Mutating a minibinder against a Bacillota flavodoxin

The target, a flavodoxin from Bacillota: MNALIICESVHHDNTYKIAKVIAEAIGAKLCRPDEVEAGVIETYDLIGFGSGIYYGKHHEKLYRLIEDADIKGKNVFVFSTSGMGKETYNKALIDYVESKGANVKGSFACKGYDTYSIFKLIGGIAKGHPDDMDMEKAKSFAKTFIESDL

The starting design, an 81-residue minibinder: QSKVERFLERVSKKLGVDVDDLRRVYKEAMEESEEDETLAEKLQFAQDMAALYLWKKGKDTDENMKILDELFQELYLDLMQ

Computed backbone of the complex, before any changes:
Amino acid sequence: MNALIICESVHHDNTYKIAKVIAEAIGAKLCRPDEVEAGVIETYDLIGFGSGIYYGKHHEKLYRLIEDADIKGKNVFVFSTSGMGKETYNKALIDYVESKGANVKGSFACKGYDTYSIFKLIGGIAKGHPDDMDMEKAKSFAKTFIESDL
Amino acid sequence: QSKVERFLERVSKKLGVDVDDLRRVYKEAMEESEEDETLAEKLQFAQDMAALYLWKKGKDTDENMKILDELFQELYLDLMQ
């Protein structure tokens, strides 16, 4: 299995920490959107897209890269970190890659501030995240791609 | 007229979007929120879903996102009274 993970992480590298765990678990190459061209991502069997959440969706750099790529029939997974760590935040990107013909094999979300929020000073949401349990969940998620036929 | 309804009408007017759509988005976000979440957490999720709605309408300009931020901040303060 030839796997690539493309991750944009802006605040505290919290999403990048999760991306590293997944990459190590499945032997994937890890890069940022600015470090890879669309034509190169087309050469991989499994492609992961991850970022923090900005106004309810993944970082725009992921959308711009995917717009130029031919991912029809490719196996894809999606991941994010955010203040509340809701899986709902993955839906917009899942829908987008599916609209381009990709096969979404799974998604992952957990707490970890890597997002914009006007309420962060009020809440303290996601302090201490990603934690060891989040890392174990990410590792378990990643191993599903090794143990399955895809 | 409730504080939430006045808020929805202001967002609708300032951003030029259907208030019925905004009301639906807001209600769905608040219904999806977990019981143990704080008001700030619930409103952050609602704001994110509203921002996503604007993106789908092609109205996610920097100016509109700033207006959305300001109006949600005002709603939070109104509801905390």

The site combined a greasy patch around the target's Met84, Ile118 and Phe119 with its Tyr55, Tyr89, Lys57 and Lys86. The binder met it mainly with its third and fourth helices. All structures and outcomes here are a model's predictions, plausible but never measured. Each mutant was compared with the template, the best binder up to that point.

The first mutant was Ala40Leu/Asp48Pro. The binder's Ala40 lay against the target's Phe119, while Asp48 touched the target's Gly56 and hydrogen-bonded to its Tyr89. In this variant, predicted binding was far weaker than in the template. No reliable pose emerged. Proline could have disrupted the third helix, or leucine crowded Phe119.

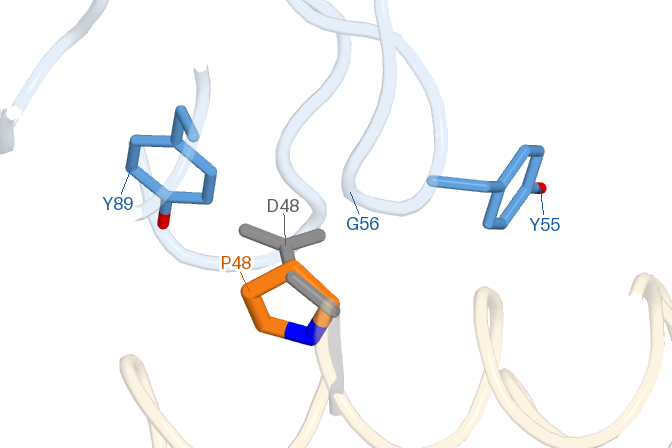
Asp48Pro overlaid on the template's pose near target Tyr55, Gly56 and Tyr89, with the old side chain gray, the new one orange and target residues blue. Here and below, any dashes link polar atoms that lie close in one sampled model; only those that persist from model to model count as bonds in the text.

In Ala51Val/Phe72Leu, the original alanine touched the target's Tyr55 and the phenylalanine grazed its Phe119. The pair was expected to leave binding about as it was, so the template stayed. Val51 still met Tyr55 and Leu72 reached the target's Ile118, but losses around its Met84 and Ile125 may have offset the gains.

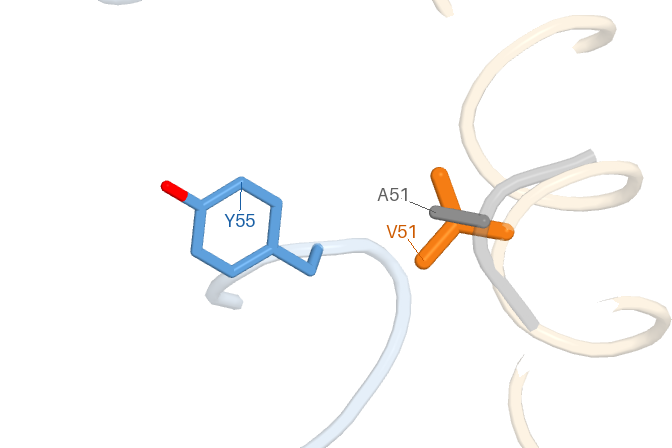
Ala51Val beside target Tyr55.

Trp55Phe changed a binder residue resting on the target's Lys57 and Tyr63. With it, the model suggested, the target would find the binder a looser partner. Phenylalanine kept Lys57 but lost Tyr63, probably because the smaller ring could not span both.

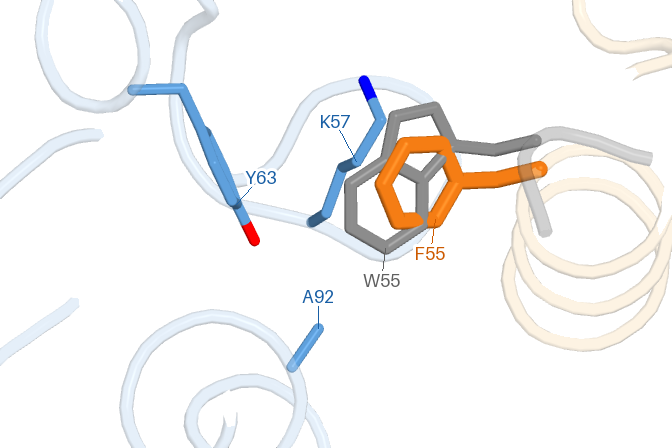
Trp55Phe with target Lys57, Tyr63 and Ala92.

Ala40Gly removed the methyl group that met the target's Phe119. The modelled association was much weaker than the template's, and no convincing pose was found. Glycine offers no side chain to pack and tends to loosen helices, and either could have mattered.

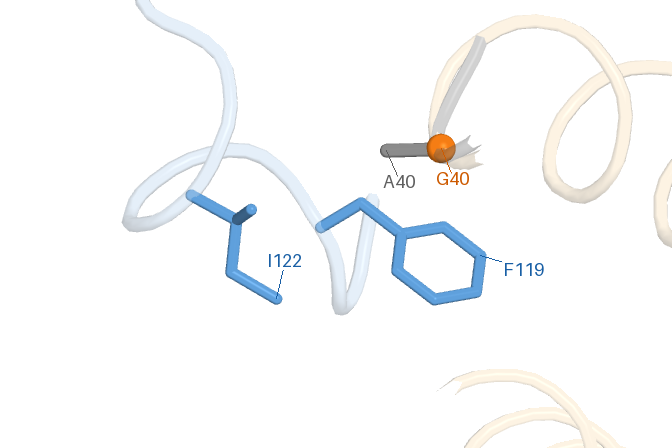
Ala40Gly overlaid on the template's pose near target Phe119 and Ile122.

Phe45Asp replaced a ring lying against the target's Lys86, Thr88 and Tyr89. It was expected to weaken binding. The aspartate formed a salt bridge with Lys86 and hydrogen-bonded to Tyr89, but the binder's Glu37 lost its own bridge to that lysine. The polar contacts apparently did not repay the loss of aromatic packing.

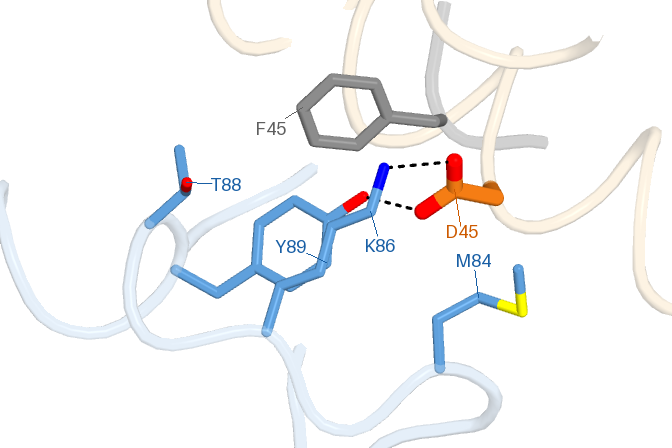
Phe45Asp among target Met84, Lys86, Thr88 and Tyr89.

Gln1Ser/Met80Lys altered positions near the binder's ends, neither in steady contact with the target. The target was predicted to find this mutant a tighter partner, and it became the template. Neither new residue made a steady contact, and although the binder's Leu52 now reached the target's Ala92, the contacts did not really explain the gain.

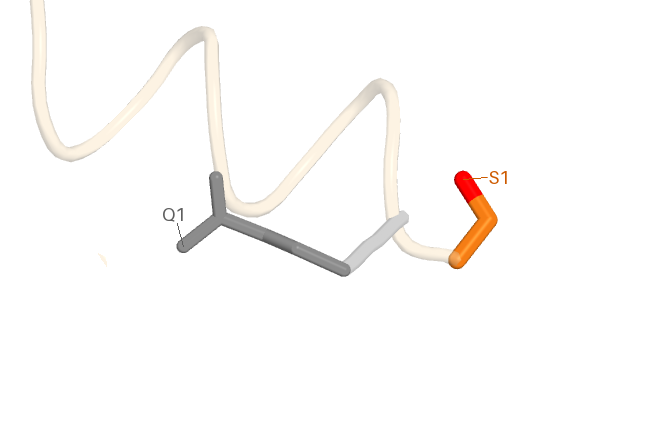
Gln1Ser, with the earlier binder overlaid on the mutant's pose and no target residue near enough to draw.

Glu37Asn/Asp48Met replaced two binder acids, one paired with the target's Lys86 and the other bonded to its Tyr89. Computed binding was far weaker than in the template, with no dependable pose. Methionine could not reproduce the aspartate's hydrogen bond, nor asparagine the salt bridge, and their effects could not be separated.

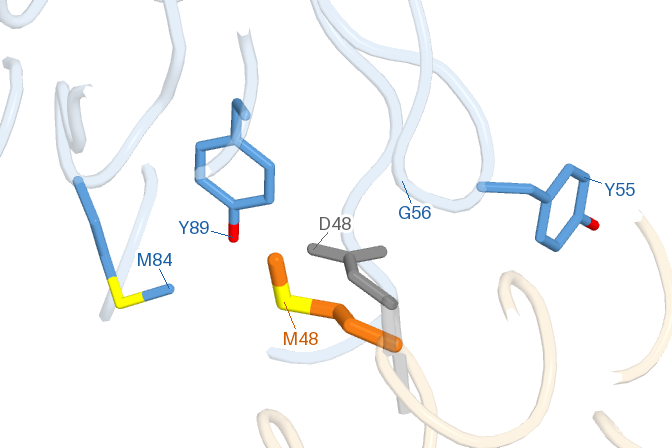
Asp48Met overlaid on the template's pose near target Tyr55, Gly56, Met84 and Tyr89.

Glu37Met/Leu71Thr changed the same partner of the target's Lys86, along with a leucine that had no lasting target contact. The pair was expected to improve binding, and both mutations were carried forward. Met37 packed against Lys86, whose long hydrocarbon stem can suit a nonpolar neighbor, while Thr71 stayed off the interface. The salt bridge was evidently dispensable, though neither mutation could claim the gain alone.

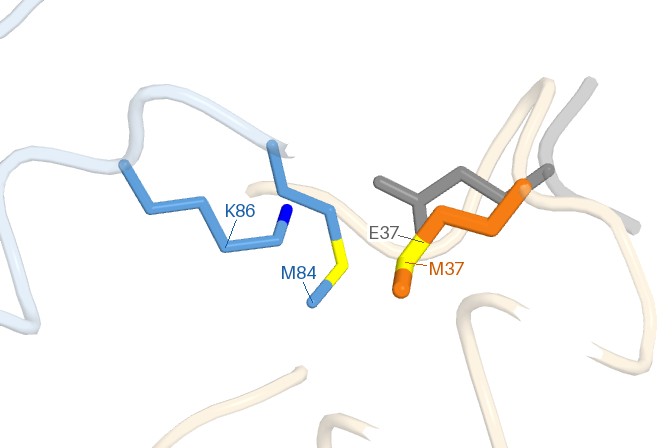
Glu37Met beside target Met84 and Lys86.

Next came Glu41Leu/Asp48Ser. The binder's Glu41 lay across the target's Met84, Phe119 and Ile125, and Asp48 now touched its Tyr55 as well as Gly56 and Tyr89. The model made this a much looser partner for the target and could not place it confidently. Serine may have been too short to reach Tyr89, or branched leucine a poor fit.

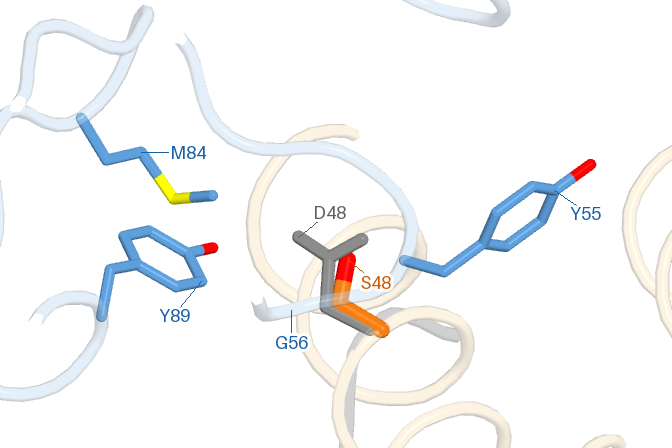
Asp48Ser overlaid on the template's pose near target Tyr55, Gly56, Met84 and Tyr89.

Ser1Gln/Ser33Ala restored the original first residue, away from the interface, and replaced a loop serine hydrogen-bonded to the target's Lys86. Predicted binding was weaker than in the template. Ala33 made no steady contact, and the binder's Met37 shifted from Lys86 to the target's Met84. The missing hydroxyl was a plausible cause, but the reversion could also have contributed.

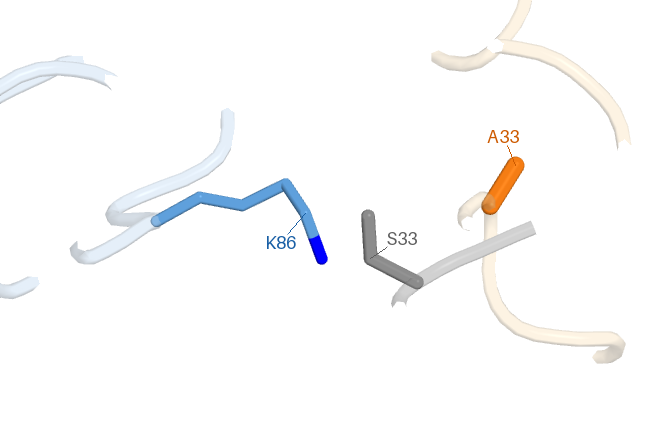
Ser33Ala near target Lys86.

Ala51Asn/Leu52Ile changed neighbors that touched the target's Tyr55 and its Gly56 and Lys57, respectively. It was expected to weaken binding. Both kept their partners, and Asn51 added a hydrogen bond to the Tyr55 backbone, but the binder's Asp69 slipped off that tyrosine. The new shapes may have disturbed the surrounding fit.

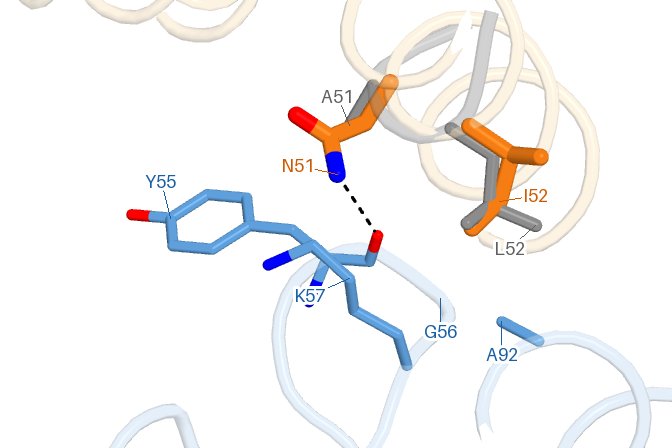
Ala51Asn/Leu52Ile with target Tyr55, Gly56, Lys57 and Ala92.

Glu41Tyr/Ala51Val enlarged the residue facing the target's Met84, Phe119 and Ile125 and the one facing its Tyr55. The target was predicted to find this a far looser partner. Both kept those contacts, but the binder's Gln44 lost the target's Met84 and Ser117 and moved toward its Ile118. The bulky tyrosine may have displaced it, though neither mutation was tested alone.

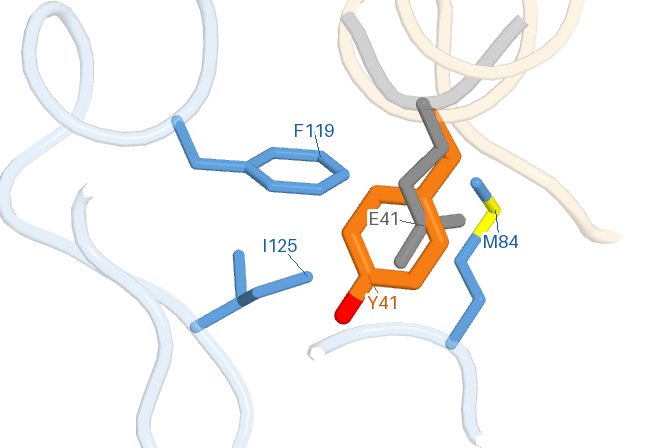
Glu41Tyr against target Met84, Phe119 and Ile125.

Glu41Trp/Asp48Gln revisited the acids at the target's Met84 patch and its Tyr89. Modelled binding was much weaker than in the template, and the pose was unresolved. Tryptophan may have been too large, and glutamine, though able to hydrogen-bond, is longer than aspartate and uncharged.

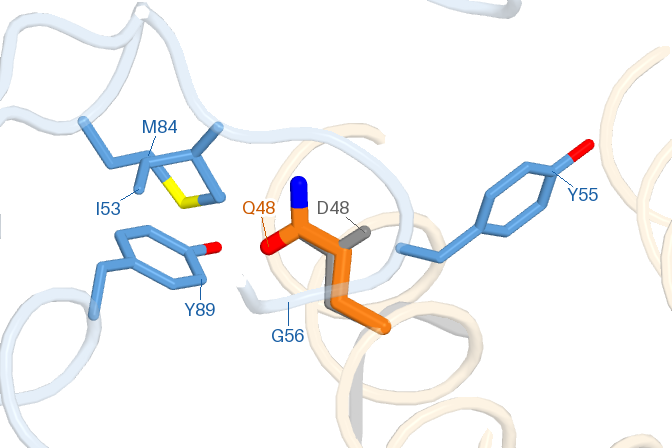
Asp48Gln overlaid on the template's pose near target Tyr55, Gly56, Met84 and Tyr89.

Phe45Glu/Tyr76Ile removed two binder rings. Phe45 touched the target's Met84, Lys86, Thr88 and Tyr89, while Tyr76 met its Leu121 and hydrogen-bonded to the backbone of its Ser117 and Ile118. The pair was expected to weaken binding greatly. Glu45 made only a salt bridge to Lys86, and Ile76 touched only Ile118. As with Phe45Asp, charge seemed a poor substitute for a broad ring.

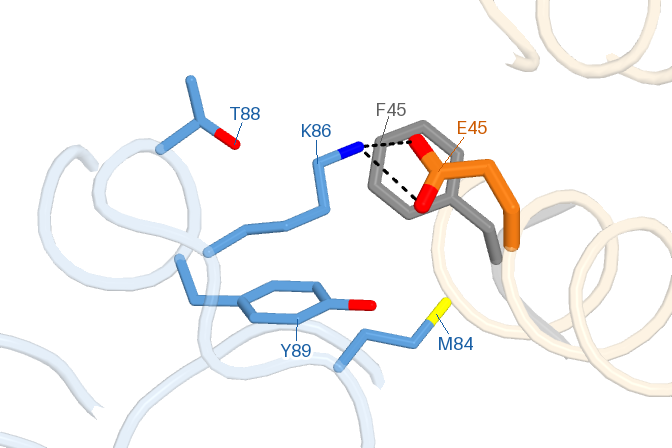
Phe45Glu among target Met84, Lys86, Thr88 and Tyr89.

Glu41Lys/Asp48Gly reversed the charge beside the target's Met84 and Phe119 and deleted the side chain bonded to its Tyr89. The target was predicted to find this a much looser partner, and no trustworthy pose appeared. Glycine could not keep the side-chain bond, and lysine may have been repelled by the target's nearby Lys86.

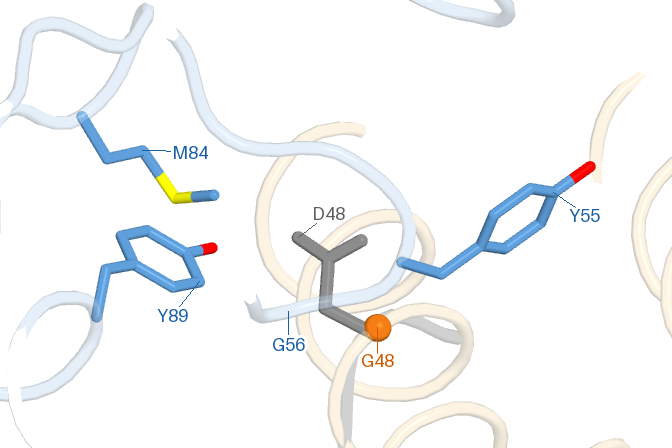
Asp48Gly overlaid on the template's pose near target Tyr55, Gly56, Met84 and Tyr89.

Ala51Val/Phe72Leu returned on the current template, where Ala51 touched the target's Tyr55 and Phe72 now packed against its Ile118. This time predicted binding was weaker than in the template. Both contacts survived, but others with the target's Ile125 and Leu121 vanished. The pair's effect seemed to depend on the surrounding design.

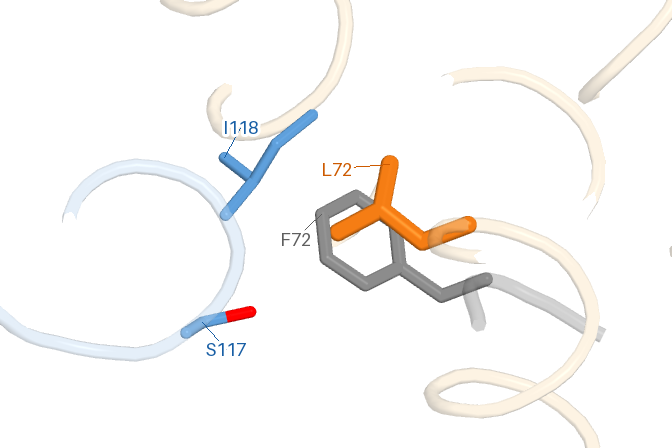
Phe72Leu near target Ser117 and Ile118.

Met65Glu changed a fourth-helix residue that rested on the target's Tyr55. It was expected to weaken binding sharply, and the model found no credible pose. Burying a charge against that ring, in place of flexible nonpolar methionine, was probably costly.

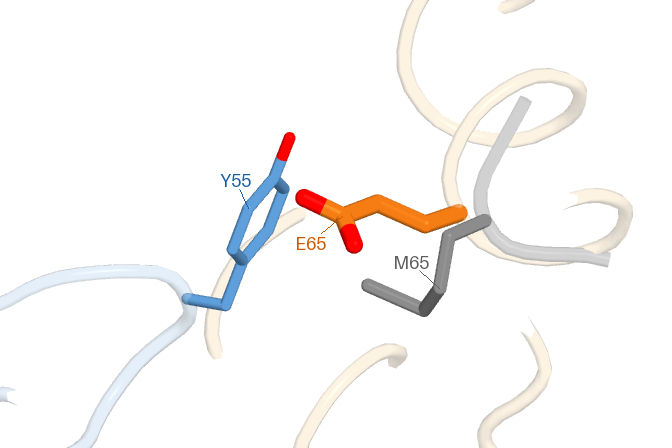
Met65Glu overlaid on the template's pose near target Tyr55.

In Ala29Gly/Gln44Tyr, the alanine only brushed the target's Thr88, while the glutamine touched its Met84 and Phe119 and hydrogen-bonded to its Ser117. The model made this a looser partner for the target. Tyr44 kept the packing and added the target's Tyr116 but lost the hydrogen bond. That loss, or a second helix loosened by glycine, could have been responsible.

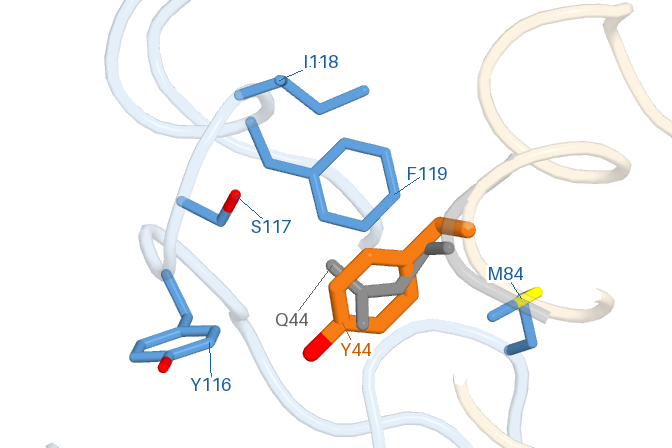
Gln44Tyr among target Met84, Tyr116, Ser117, Ile118 and Phe119.

Gln47Met replaced a binder residue that only skimmed the target's Tyr55 and Ser117. Predicted binding was stronger than in the template, and the mutation was kept. Methionine packed against Tyr55, probably suiting the ring better than a polar amide had. Nearby, the binder's Gln44 moved its hydrogen bond to the target's Ile118 backbone, and Asp69 bonded to Ser117.

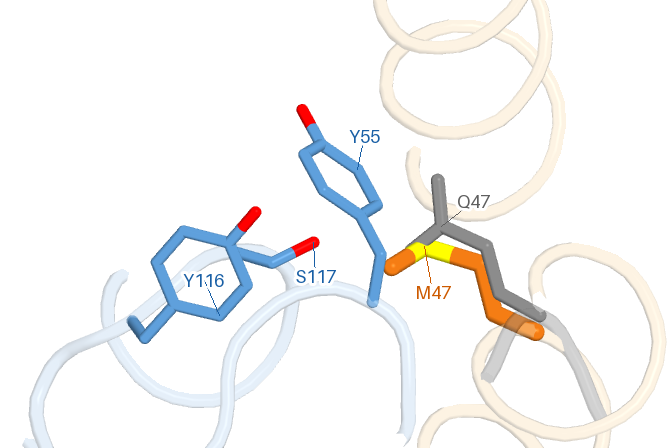
Gln47Met with target Tyr55, Tyr116 and Ser117.

The best design overall was therefore Gln1Ser/Glu37Met/Gln47Met/Leu71Thr/Met80Lys, which had a confidently modelled interface and was predicted to bind far better than the start.

Its sequence: SSKVERFLERVSKKLGVDVDDLRRVYKEAMEESEEDMTLAEKLQFAMDMAALYLWKKGKDTDENMKILDETFQELYLDLKQ

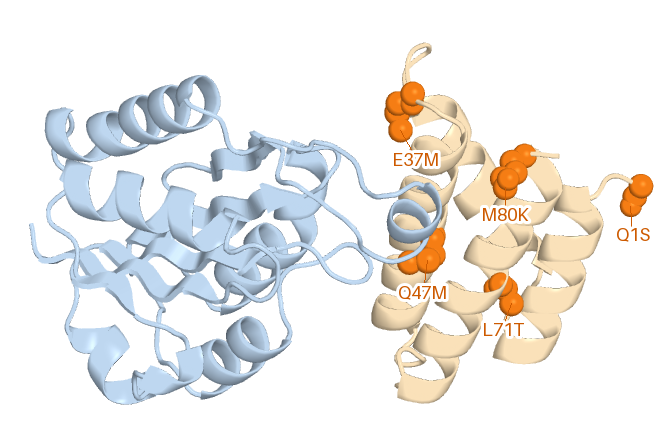
The final complex, with the target pale blue, the binder pale orange and side chains that differ from the start as orange spheres.

Against this target, the predictions favored nonpolar side chains around its Tyr55, supplied by the binder's Met47, Ala51 and Met65. They also favored large rings at binder positions 45, against the target's Lys86 and Tyr89, and 55, across its Lys57 and Tyr63. The binder's Ala40 suited the target's Phe119, and Tyr76 covered its Ile118, Leu121 and Ile122. Methionine at binder position 37 served against Lys86 without a salt bridge.

Among the binder's polar residues, the predictions favored keeping Asp48 bonded to the target's Tyr89, Gln44 bonded to its Ser117 or Ile118, and Glu41 lying across its Met84 and Phe119. Every mutant altering position 41 or 48 was predicted to bind far worse, although each carried a second mutation. The clearest things to avoid, each tested alone, were glycine at 40, an acid at 45 or 65, and a smaller ring at 55. New salt bridges to the target's Lys86 never made up for lost packing in the model.